Q: The target is an Lrp/AsnC family transcriptional regulator from Vannielia litorea.

Target sequence: MSDSPKKAYPFDQVDRQILRALQRDASLSQRGLADAVGLSQSACWRRLTAMREAGVIAGQTIRLDPAAVGLGLTVFMMIRTRHHSAAWLALFRRTIGNIPNVIDFYRIAGDYDYMFKVVAEDMNDFDRVYRQIIDKVELDAVTSYITMEAIADHRDLPI

Starting minibinder: HSFRLRFRLSLVSIRNGNGNRVFMLKFEQPRDPKKKETEEDEKKYQQLLKELNKLLKKFKKPLAAGEDVDEVYKKMEKEAEKIERKIFGR

The predicted pose of the binder on its target:
């Protein structure tokens, strides 16, 4: 059997305050962050460094408004396949990984085997993405759920 | 052998933690991933995409204050039925 499960990082309350502040506004300066949590800059930096080295902080990116960049259609695709071999899965992962419109990709339990979150300009653009997928991999069934409104997405993790 | 759409347009409503409805349009993909489509089937599919873009332009927006969710559902469902009838004669 492989390695034991990883233990959760031993956060204290100050670590949690730092992470909550950064999730709300990652553009805070080092001084601004330290002031926001009531620490010296050096104490805040040490805690940040430890958390980065432990892999708690996965990275920094910016968020884009999908509508503002012309990607106003979000679709959840539910996928069923008869193929379950490691070779097929490797092809499938590579194929999907090369389609930038698929922004989230999960293997799931239940009546379907996989779920994608797809962003597209409109239904024609979504059809183009669908064709890219089915041209390279064999699927048994596809059901799509077109979102009518994004009420909340990408909310902060509740730490 | 003609293009037989097994797709259904239906609203799926779930409730979030505050009891608010979240709508999704269920779209069973009419392009059979295993079949080549005829020119007539492709024409109907392109017509479907055009009508769906119109439907979404009309309905894909936040519900206005005071809007009755059930009335919006009925209106959208009626429009979806019109699309199916127009393209497939159902």
């Amino acid at each position: 059997m492989s390695d034991s499960p990883k233990k959760a990082y031993p956060f204290d309350q100050v670590d949690r305050q730092i992470l909550r502040a950064l999730q709300r506004d990652a553009s805070l300066s080092q001084r601004g962050l330290a002031d926001a949590v009531g620490l010296s800059q050096s104490a805040c930096w040490r805690r940040l460094t430890a958390m980065r080295e432990a892999g708690v902080i996965a990275g920094q990116t910016i968020r884009l408004d999908p509508a503002a960049v012309g990607l106003g259609l979000t679709v959840f695709m539910m996928i069923r396949t008869r193929h379950h071999s490691a070779a097929w899965l490797a092809l499938f992962r590579r194929t999907i990984g090369n389609i930038p419109n698929v922004i989230d990709f999960y293997r799931i339990a239940g009546d379907y085997d996989y779920m994608f979150k797809v962003v597209a300009e409109d239904m024609n653009d979504f059809d183009r993405v669908y064709r890219q997928i089915i041209d390279k991999v064999e699927l048994d069934a596809v059901t799509s759920y077109i979102t009518m409104e994004a009420i909340a997405d990408h909310r902060d993790l509740p730490i | 052998h003609s293009f037989r759409l097994r797709f259904r347009l239906s609203l799926v409503s779930i409730r979030n933690g505050n009891g608010n409805r979240v709508f999704m349009l269920k779209f069973e993909q009419p392009r059979d991933p295993k079949k080549k489509e005829t020119e007539e089937d492709e024409k109907k599919y392109q017509q479907l995409l055009k009508e769906l873009n119109k439907l979404l332009k009309k309905f894909k927006k936040p519900l206005a204050a005071g809007e009755d969710v059930d009335e919006v559902y009925k209106k959208m469902e009626k429009e979806a039925e019109k699309i199916e009838r127009k393209i497939f004669g159902r």

A: All structures and binding effects here are computed predictions, not laboratory measurements.

Q: Does the variant with Val22 to Glu, Arg31 to His and Leu49 to Phe weaken or strengthen the binder's grip?

A: Weakens it, by prediction. The binder's loop residue Arg31 forms a salt bridge with target Asp127 and hydrogen-bonds to Tyr130; the shorter His does neither, which may explain the loss. Glu22 gives up a glancing touch on target Ile151, while Phe49 keeps leucine's partners.

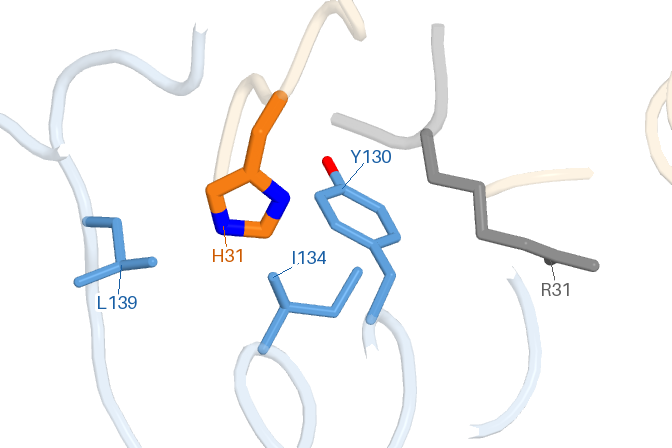
Arg31 to His near target Tyr130, Ile134 and Leu139, with the old binder overlaid on the new pose, the old side chain gray, the new orange and the target blue. In every panel, a dashed line is a polar contact in that particular model; only those that persist from model to model count as bonds in the text.

Q: Should Phe23 to Val, Arg31 to Lys and Lys60 to Leu go into affinity maturation?

A: No; they are predicted to undermine binding. In the binder's second strand, Val23 loses phenylalanine's packing and backbone hydrogen bond with target Met148. Lys31 stays positive but trades target Asp127 for Asp140, and Leu60 cannot hydrogen-bond to target Gly72 as lysine does.

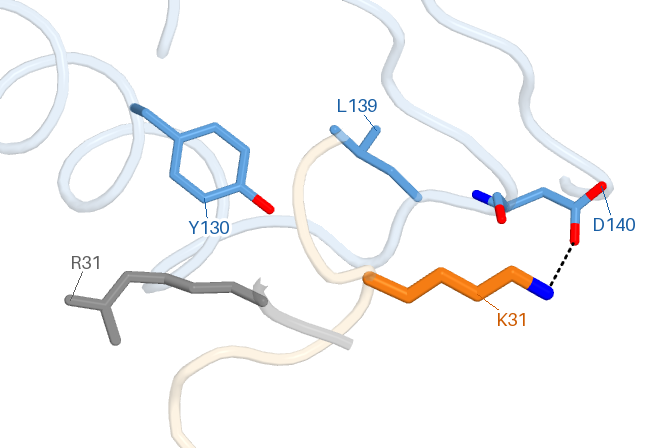
Arg31 to Lys near target Tyr130, Leu139 and Asp140, with the old binder overlaid on the new pose.

Q: How would you describe the impact of Phe23 to Ile and Gln29 to His?

A: Positive, the predictions say, so this variant becomes the current lead. In the loop, His29 keeps glutamine's contacts with target Tyr130 and Val142, adds packing on Phe126, Thr143 and Ser144, and hydrogen-bonds to Ser144. A compact, polar ring plausibly suits this mix of aromatic and hydroxyl groups. Ile23 still packs on target Met148, without the backbone bond. Neither substitution is tested alone.

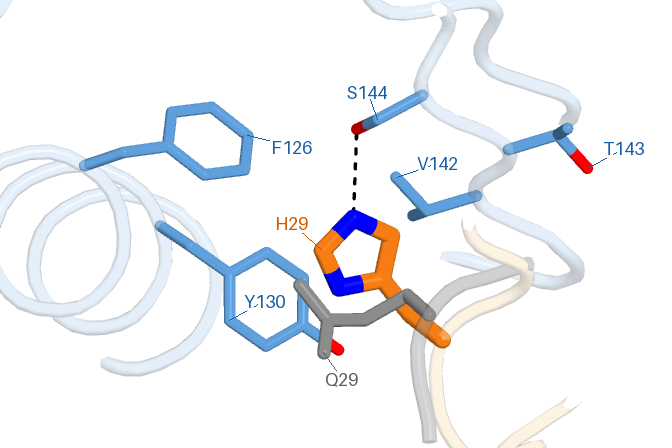
Gln29 to His among target Phe126, Tyr130, Val142, Thr143 and Ser144.

Q: Tell me whether Met24 to Ile, Lys26 to Arg and Glu28 to Lys affect binding.

A: They seem to: predicted binding weakens. Along the second strand, Ile24 packs more on target Tyr145, Arg26 keeps lysine's contacts with Thr143 and Tyr145, and position 28 stays marginal. The cost may lie next door, where the binder's His29 loses target Phe126 and Val142.

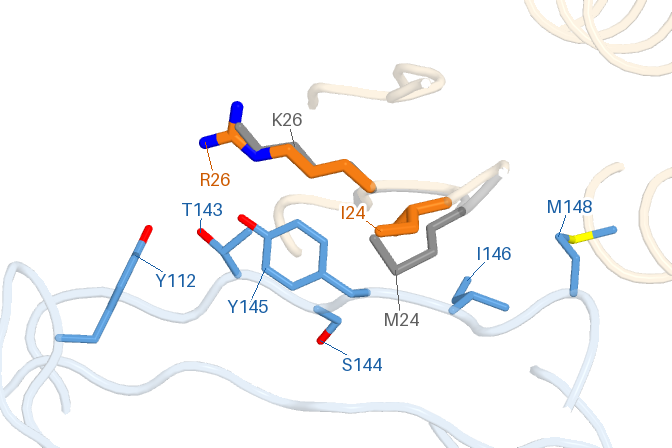
Lys26 to Arg and Met24 to Ile near target Thr143, Tyr145 and Ile146.

Q: Do Leu49 to Ile and Leu56 to Gln loosen or tighten the grip?

A: Loosen it, as modelled. Both sit in the binder's second helix. Leu56 rests on target Met123, Ile146 and Met148, a greasy patch that probably disfavors an amide; Gln keeps only Met148 and picks up Leu73. Ile49 loses target Asp127.

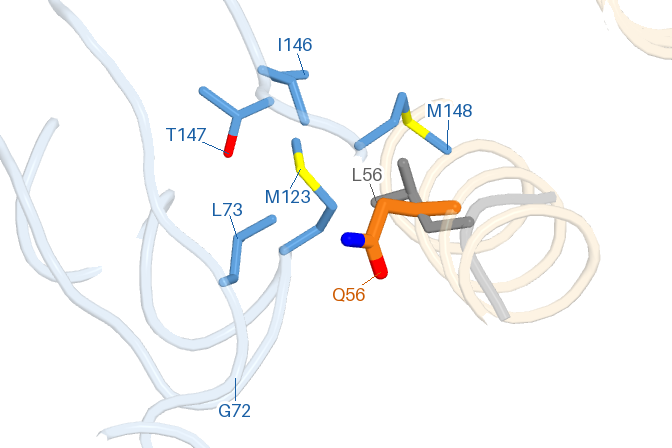
Leu56 to Gln near target Leu73, Met123, Ile146 and Met148.

Q: Do Ile23 to Trp, His29 to Trp and Tyr45 to His belong in the next design?

A: No; the expected binding is poorer. Trp23 leaves target Met148. Trp29 shifts toward target Met123 and Asp127, giving up the hydrogen bonds to Val142 and Ser144, perhaps because it is too bulky. His45 retains tyrosine's hydrogen bond to target Asp127.

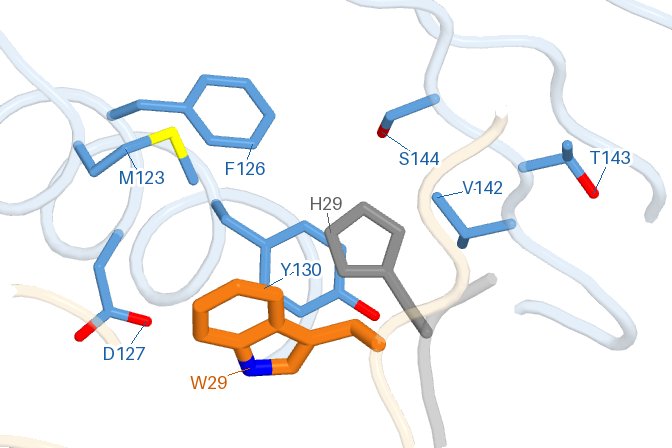
His29 to Trp near target Met123, Asp127, Tyr130 and Ser144.

Q: What is the impact of Leu25 to Arg and Leu56 to Ala?

A: Strongly negative in the prediction, with no reliable placement of the binder. Both leucines pack on target Ile146 in the current lead, and Leu25 also pairs with its backbone. Adding charge while removing bulk probably spoils this hydrophobic patch.

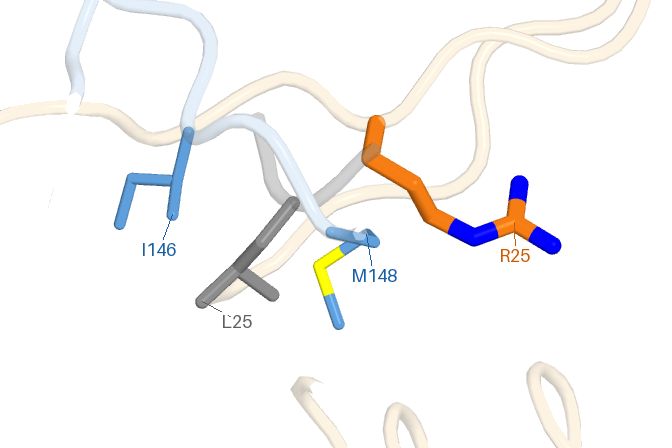
Leu25 to Arg near target Ile146 and Met148.

Q: Tell me whether Val12 to Phe, His29 to Leu and Pro33 to Tyr change binding.

A: They appear to: computed binding drops. Leu29 holds only target Val142, lacking histidine's wider packing and a polar group for Ser144. Tyr33 packs on target Ile134 as proline does, and Phe12, in the first strand, loses a faint contact with target Tyr145.

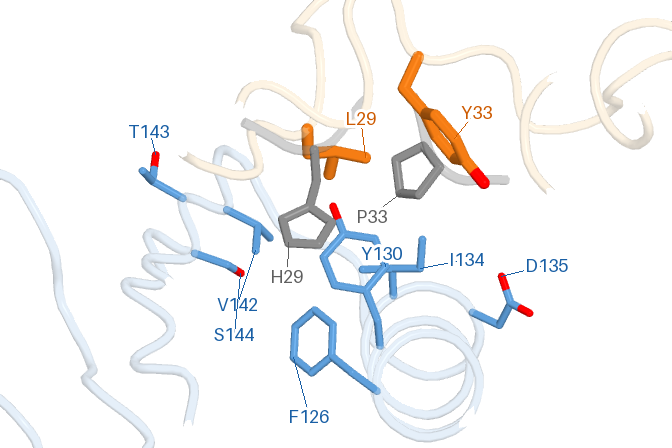
His29 to Leu and Pro33 to Tyr near target Tyr130, Ile134, Val142 and Ser144.

Q: Is the grip weaker or stronger with Leu49 to Tyr, Leu52 to Phe and Lys60 to Leu?

A: Weaker, by prediction. Tyr49 gains a hydrogen bond to target Asp127, but the binder's Tyr45 loses its own. Phe52 only grazes target Met123, where leucine packs, and Leu60 again drops the bond to target Gly72. Larger rings may fit this helix face poorly.

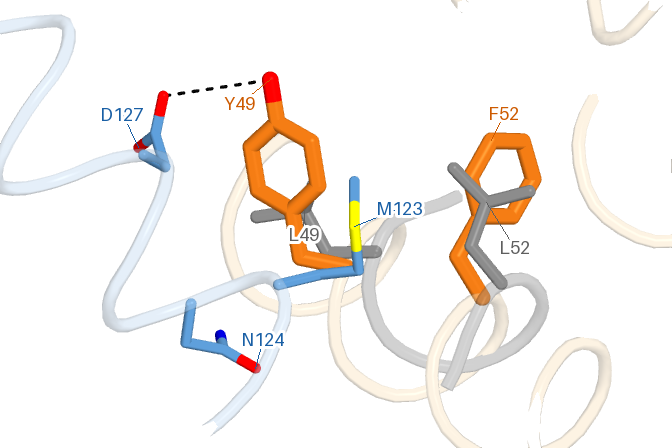
Leu49 to Tyr and Leu52 to Phe beside target Met123, Asn124 and Asp127.

Q: Should Glu28 to Arg, Leu52 to Ser and Phe59 to Gly be carried forward?

A: No; predicted binding falls sharply, and the pose is too uncertain to read. Serine removes the leucine that covers target Met123, and glycine may destabilize the second helix. Glu28 and Phe59 only skim the target in the current lead.

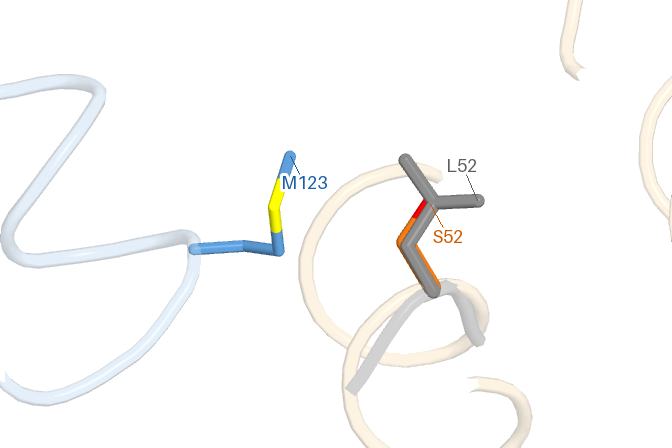
Leu52 to Ser near target Met123.

Q: How would you rate Leu25 to Met, Phe59 to Ser and Lys60 to Ala?

A: Negative for predicted binding. Met25 preserves the packing and backbone bond with target Ile146. Ser59 and Ala60, however, lose touch with target Met148 and Gly72, suggesting that this end of the helix needs longer side chains.

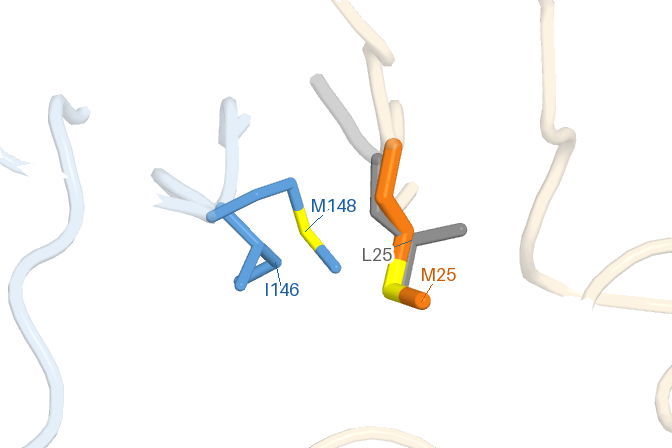
Leu25 to Met beside target Ile146 and Met148.

Q: Tell me whether Phe27 to Met, Phe59 to Asp and Met76 to Phe affect binding.

A: They seem to: modelled binding weakens greatly. Met27 keeps the backbone bond to target Ser144, Asp59 still brushes Met148, and Phe76, in the third helix, still packs on it. The binder's Ile23 and Leu63 both lose target Met148, so a charge beside that patch may be disruptive.

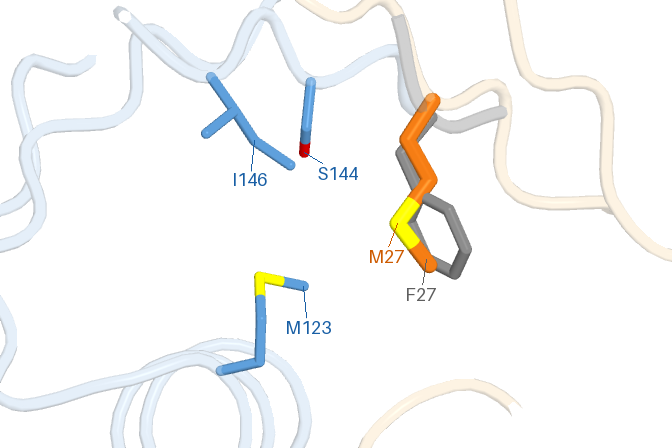
Phe27 to Met near target Met123, Ser144 and Ile146.

Q: Do Lys26 to Tyr and Leu49 to Ile weaken or strengthen the grip?

A: Weaken it, in the prediction. Tyr26 packs on target Thr143 and Tyr145 just as lysine does. Ile49 again loses target Asp127, hinting that its branching fits less well than leucine's.

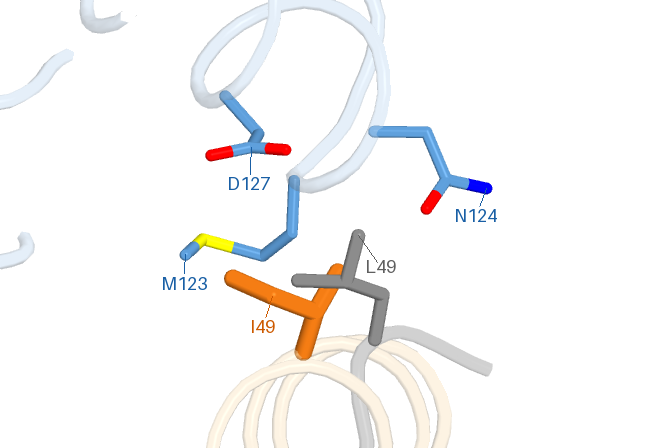
Leu49 to Ile beside target Met123, Asn124 and Asp127.

Q: Should Asn20 to Arg, Lys60 to Met and Ala80 to Leu go into affinity maturation?

A: Yes; they are predicted to boost binding greatly, making this the current lead. Arg20, on the second strand, forms a salt bridge with target Glu149 where asparagine has no lasting contact. Met60 stays on target Met148 without lysine's charge or its bond to Gly72, so that bond looks dispensable. Position 80 stays off the target, though leucine might firm up the third helix. The credit cannot be divided.

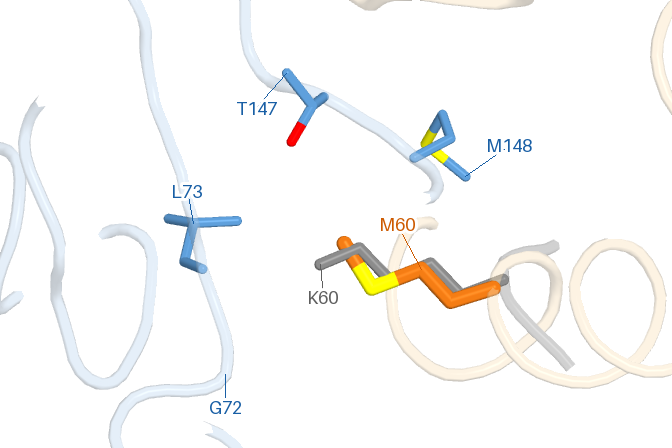
Lys60 to Met near target Gly72, Leu73 and Met148.

Q: What impact do Arg31 to His, Glu37 to Pro and Arg85 to Lys have?

A: Negative, as computed. Arg31 packs on target Ala141 in the current lead; His instead touches Asp140 and hydrogen-bonds to the backbone of Leu139. The binder's Pro33 loses target Ile134, suggesting a rearranged loop. Positions 37 and 85 stay away from the target.

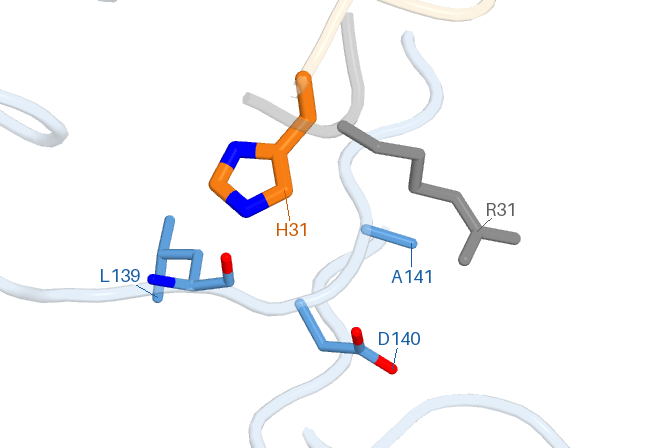
Arg31 to His beside target Leu139, Asp140 and Ala141.

Q: Tell me whether Val22 to Glu and Phe27 to Met alter binding.

A: They appear to: predicted binding declines. Glu22 packs on target Ile151 more than valine does, and Met27 keeps the backbone bond to target Ser144, so the contacts leave this unexplained.

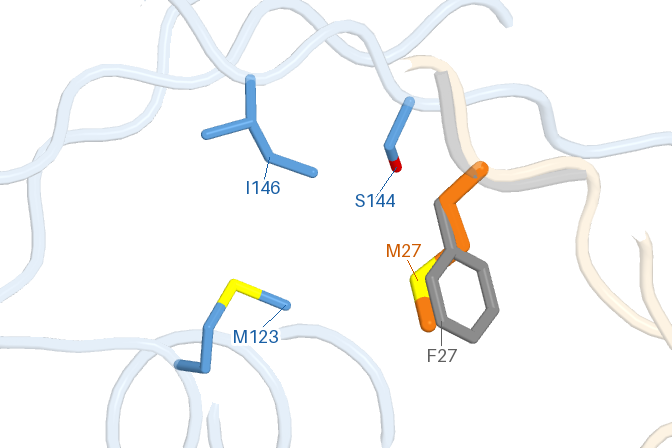
Phe27 to Met near target Met123, Ser144 and Ile146.

Q: Do Phe7 to Tyr, Arg31 to His and Tyr45 to Val tighten or loosen the grip?

A: Loosen it markedly, by prediction. Val45 has neither the reach nor the hydroxyl to hold target Asp127 as tyrosine does. His31 only skims the target, and the binder's Pro33 again leaves target Ile134. Loop position 7 makes no steady contact either way.

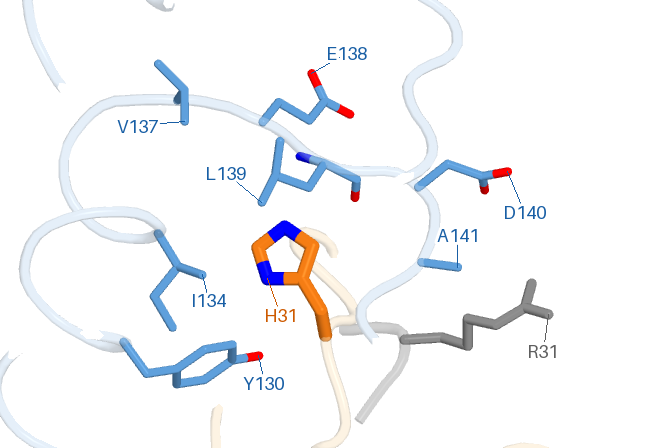
Arg31 to His near target Tyr130, Ile134, Leu139 and Ala141.

Q: Are Phe27 to Met and Met76 to Phe worth keeping?

A: No; they are expected to reduce binding. Contacts with target Ser144 and Met148 persist and offer no explanation. The drop is smaller than when Asp59 accompanies this pair, which casts suspicion on that charge, although the lead differs.

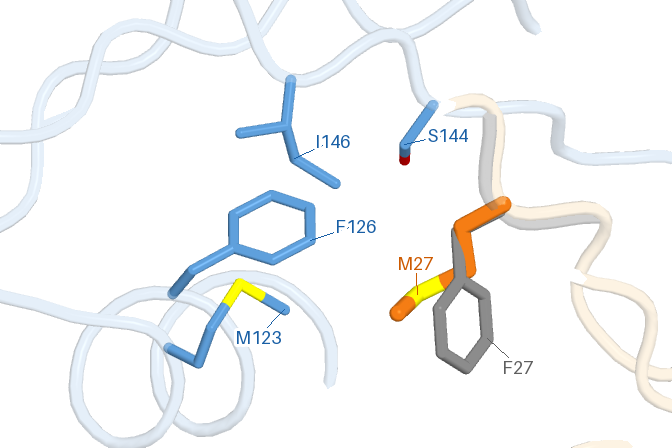
Phe27 to Met near target Met123, Phe126, Ser144 and Ile146.

Q: Which design is best overall?

A: The one carrying Asn20 to Arg, Phe23 to Ile, Gln29 to His, Lys60 to Met and Ala80 to Leu. It has a confidently modelled interface and is predicted to bind far better than the start.

Final sequence: HSFRLRFRLSLVSIRNGNGRRVIMLKFEHPRDPKKKETEEDEKKYQQLLKELNKLLKKFMKPLAAGEDVDEVYKKMEKELEKIERKIFGR

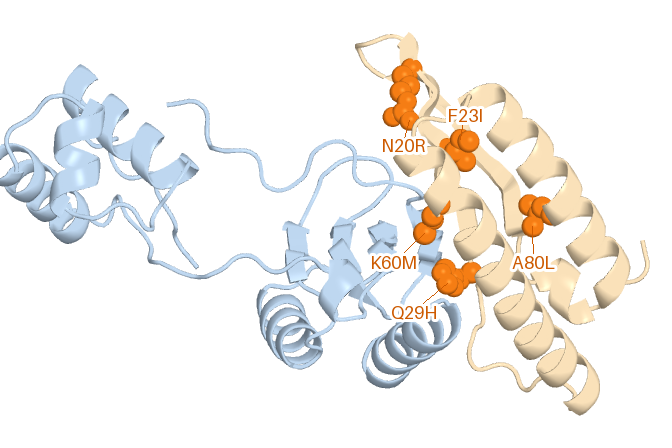
The final complex, with the target pale blue, the binder pale orange and the changed side chains as orange spheres.

Q: What does this target want from a binder?

A: The predictions favor a strand that pairs with the target's backbone, through binder Leu25 and Phe27 against Ile146 and Ser144, followed by a compact, polar His29 bonding to Val142 and Ser144. They favor hydrophobic cover over target Met123, Ile146 and Met148, supplied by binder Ile23, Leu25, Leu49, Leu52, Leu56, Met60, Leu63 and Met76. Around it, binder Arg20 pairs with target Glu149, Glu42 with target Arg131, and Tyr45 with target Asp127, while Asn53 hydrogen-bonds to target Met123 and Asn124.

They disfavor small, polar or charged replacements for the leucines in the hydrophobic patch, Trp or Leu at 29, and replacing Phe27, Arg31, Tyr45 or Phe59. Because substitutions always come in groups, each of these preferences is an inference.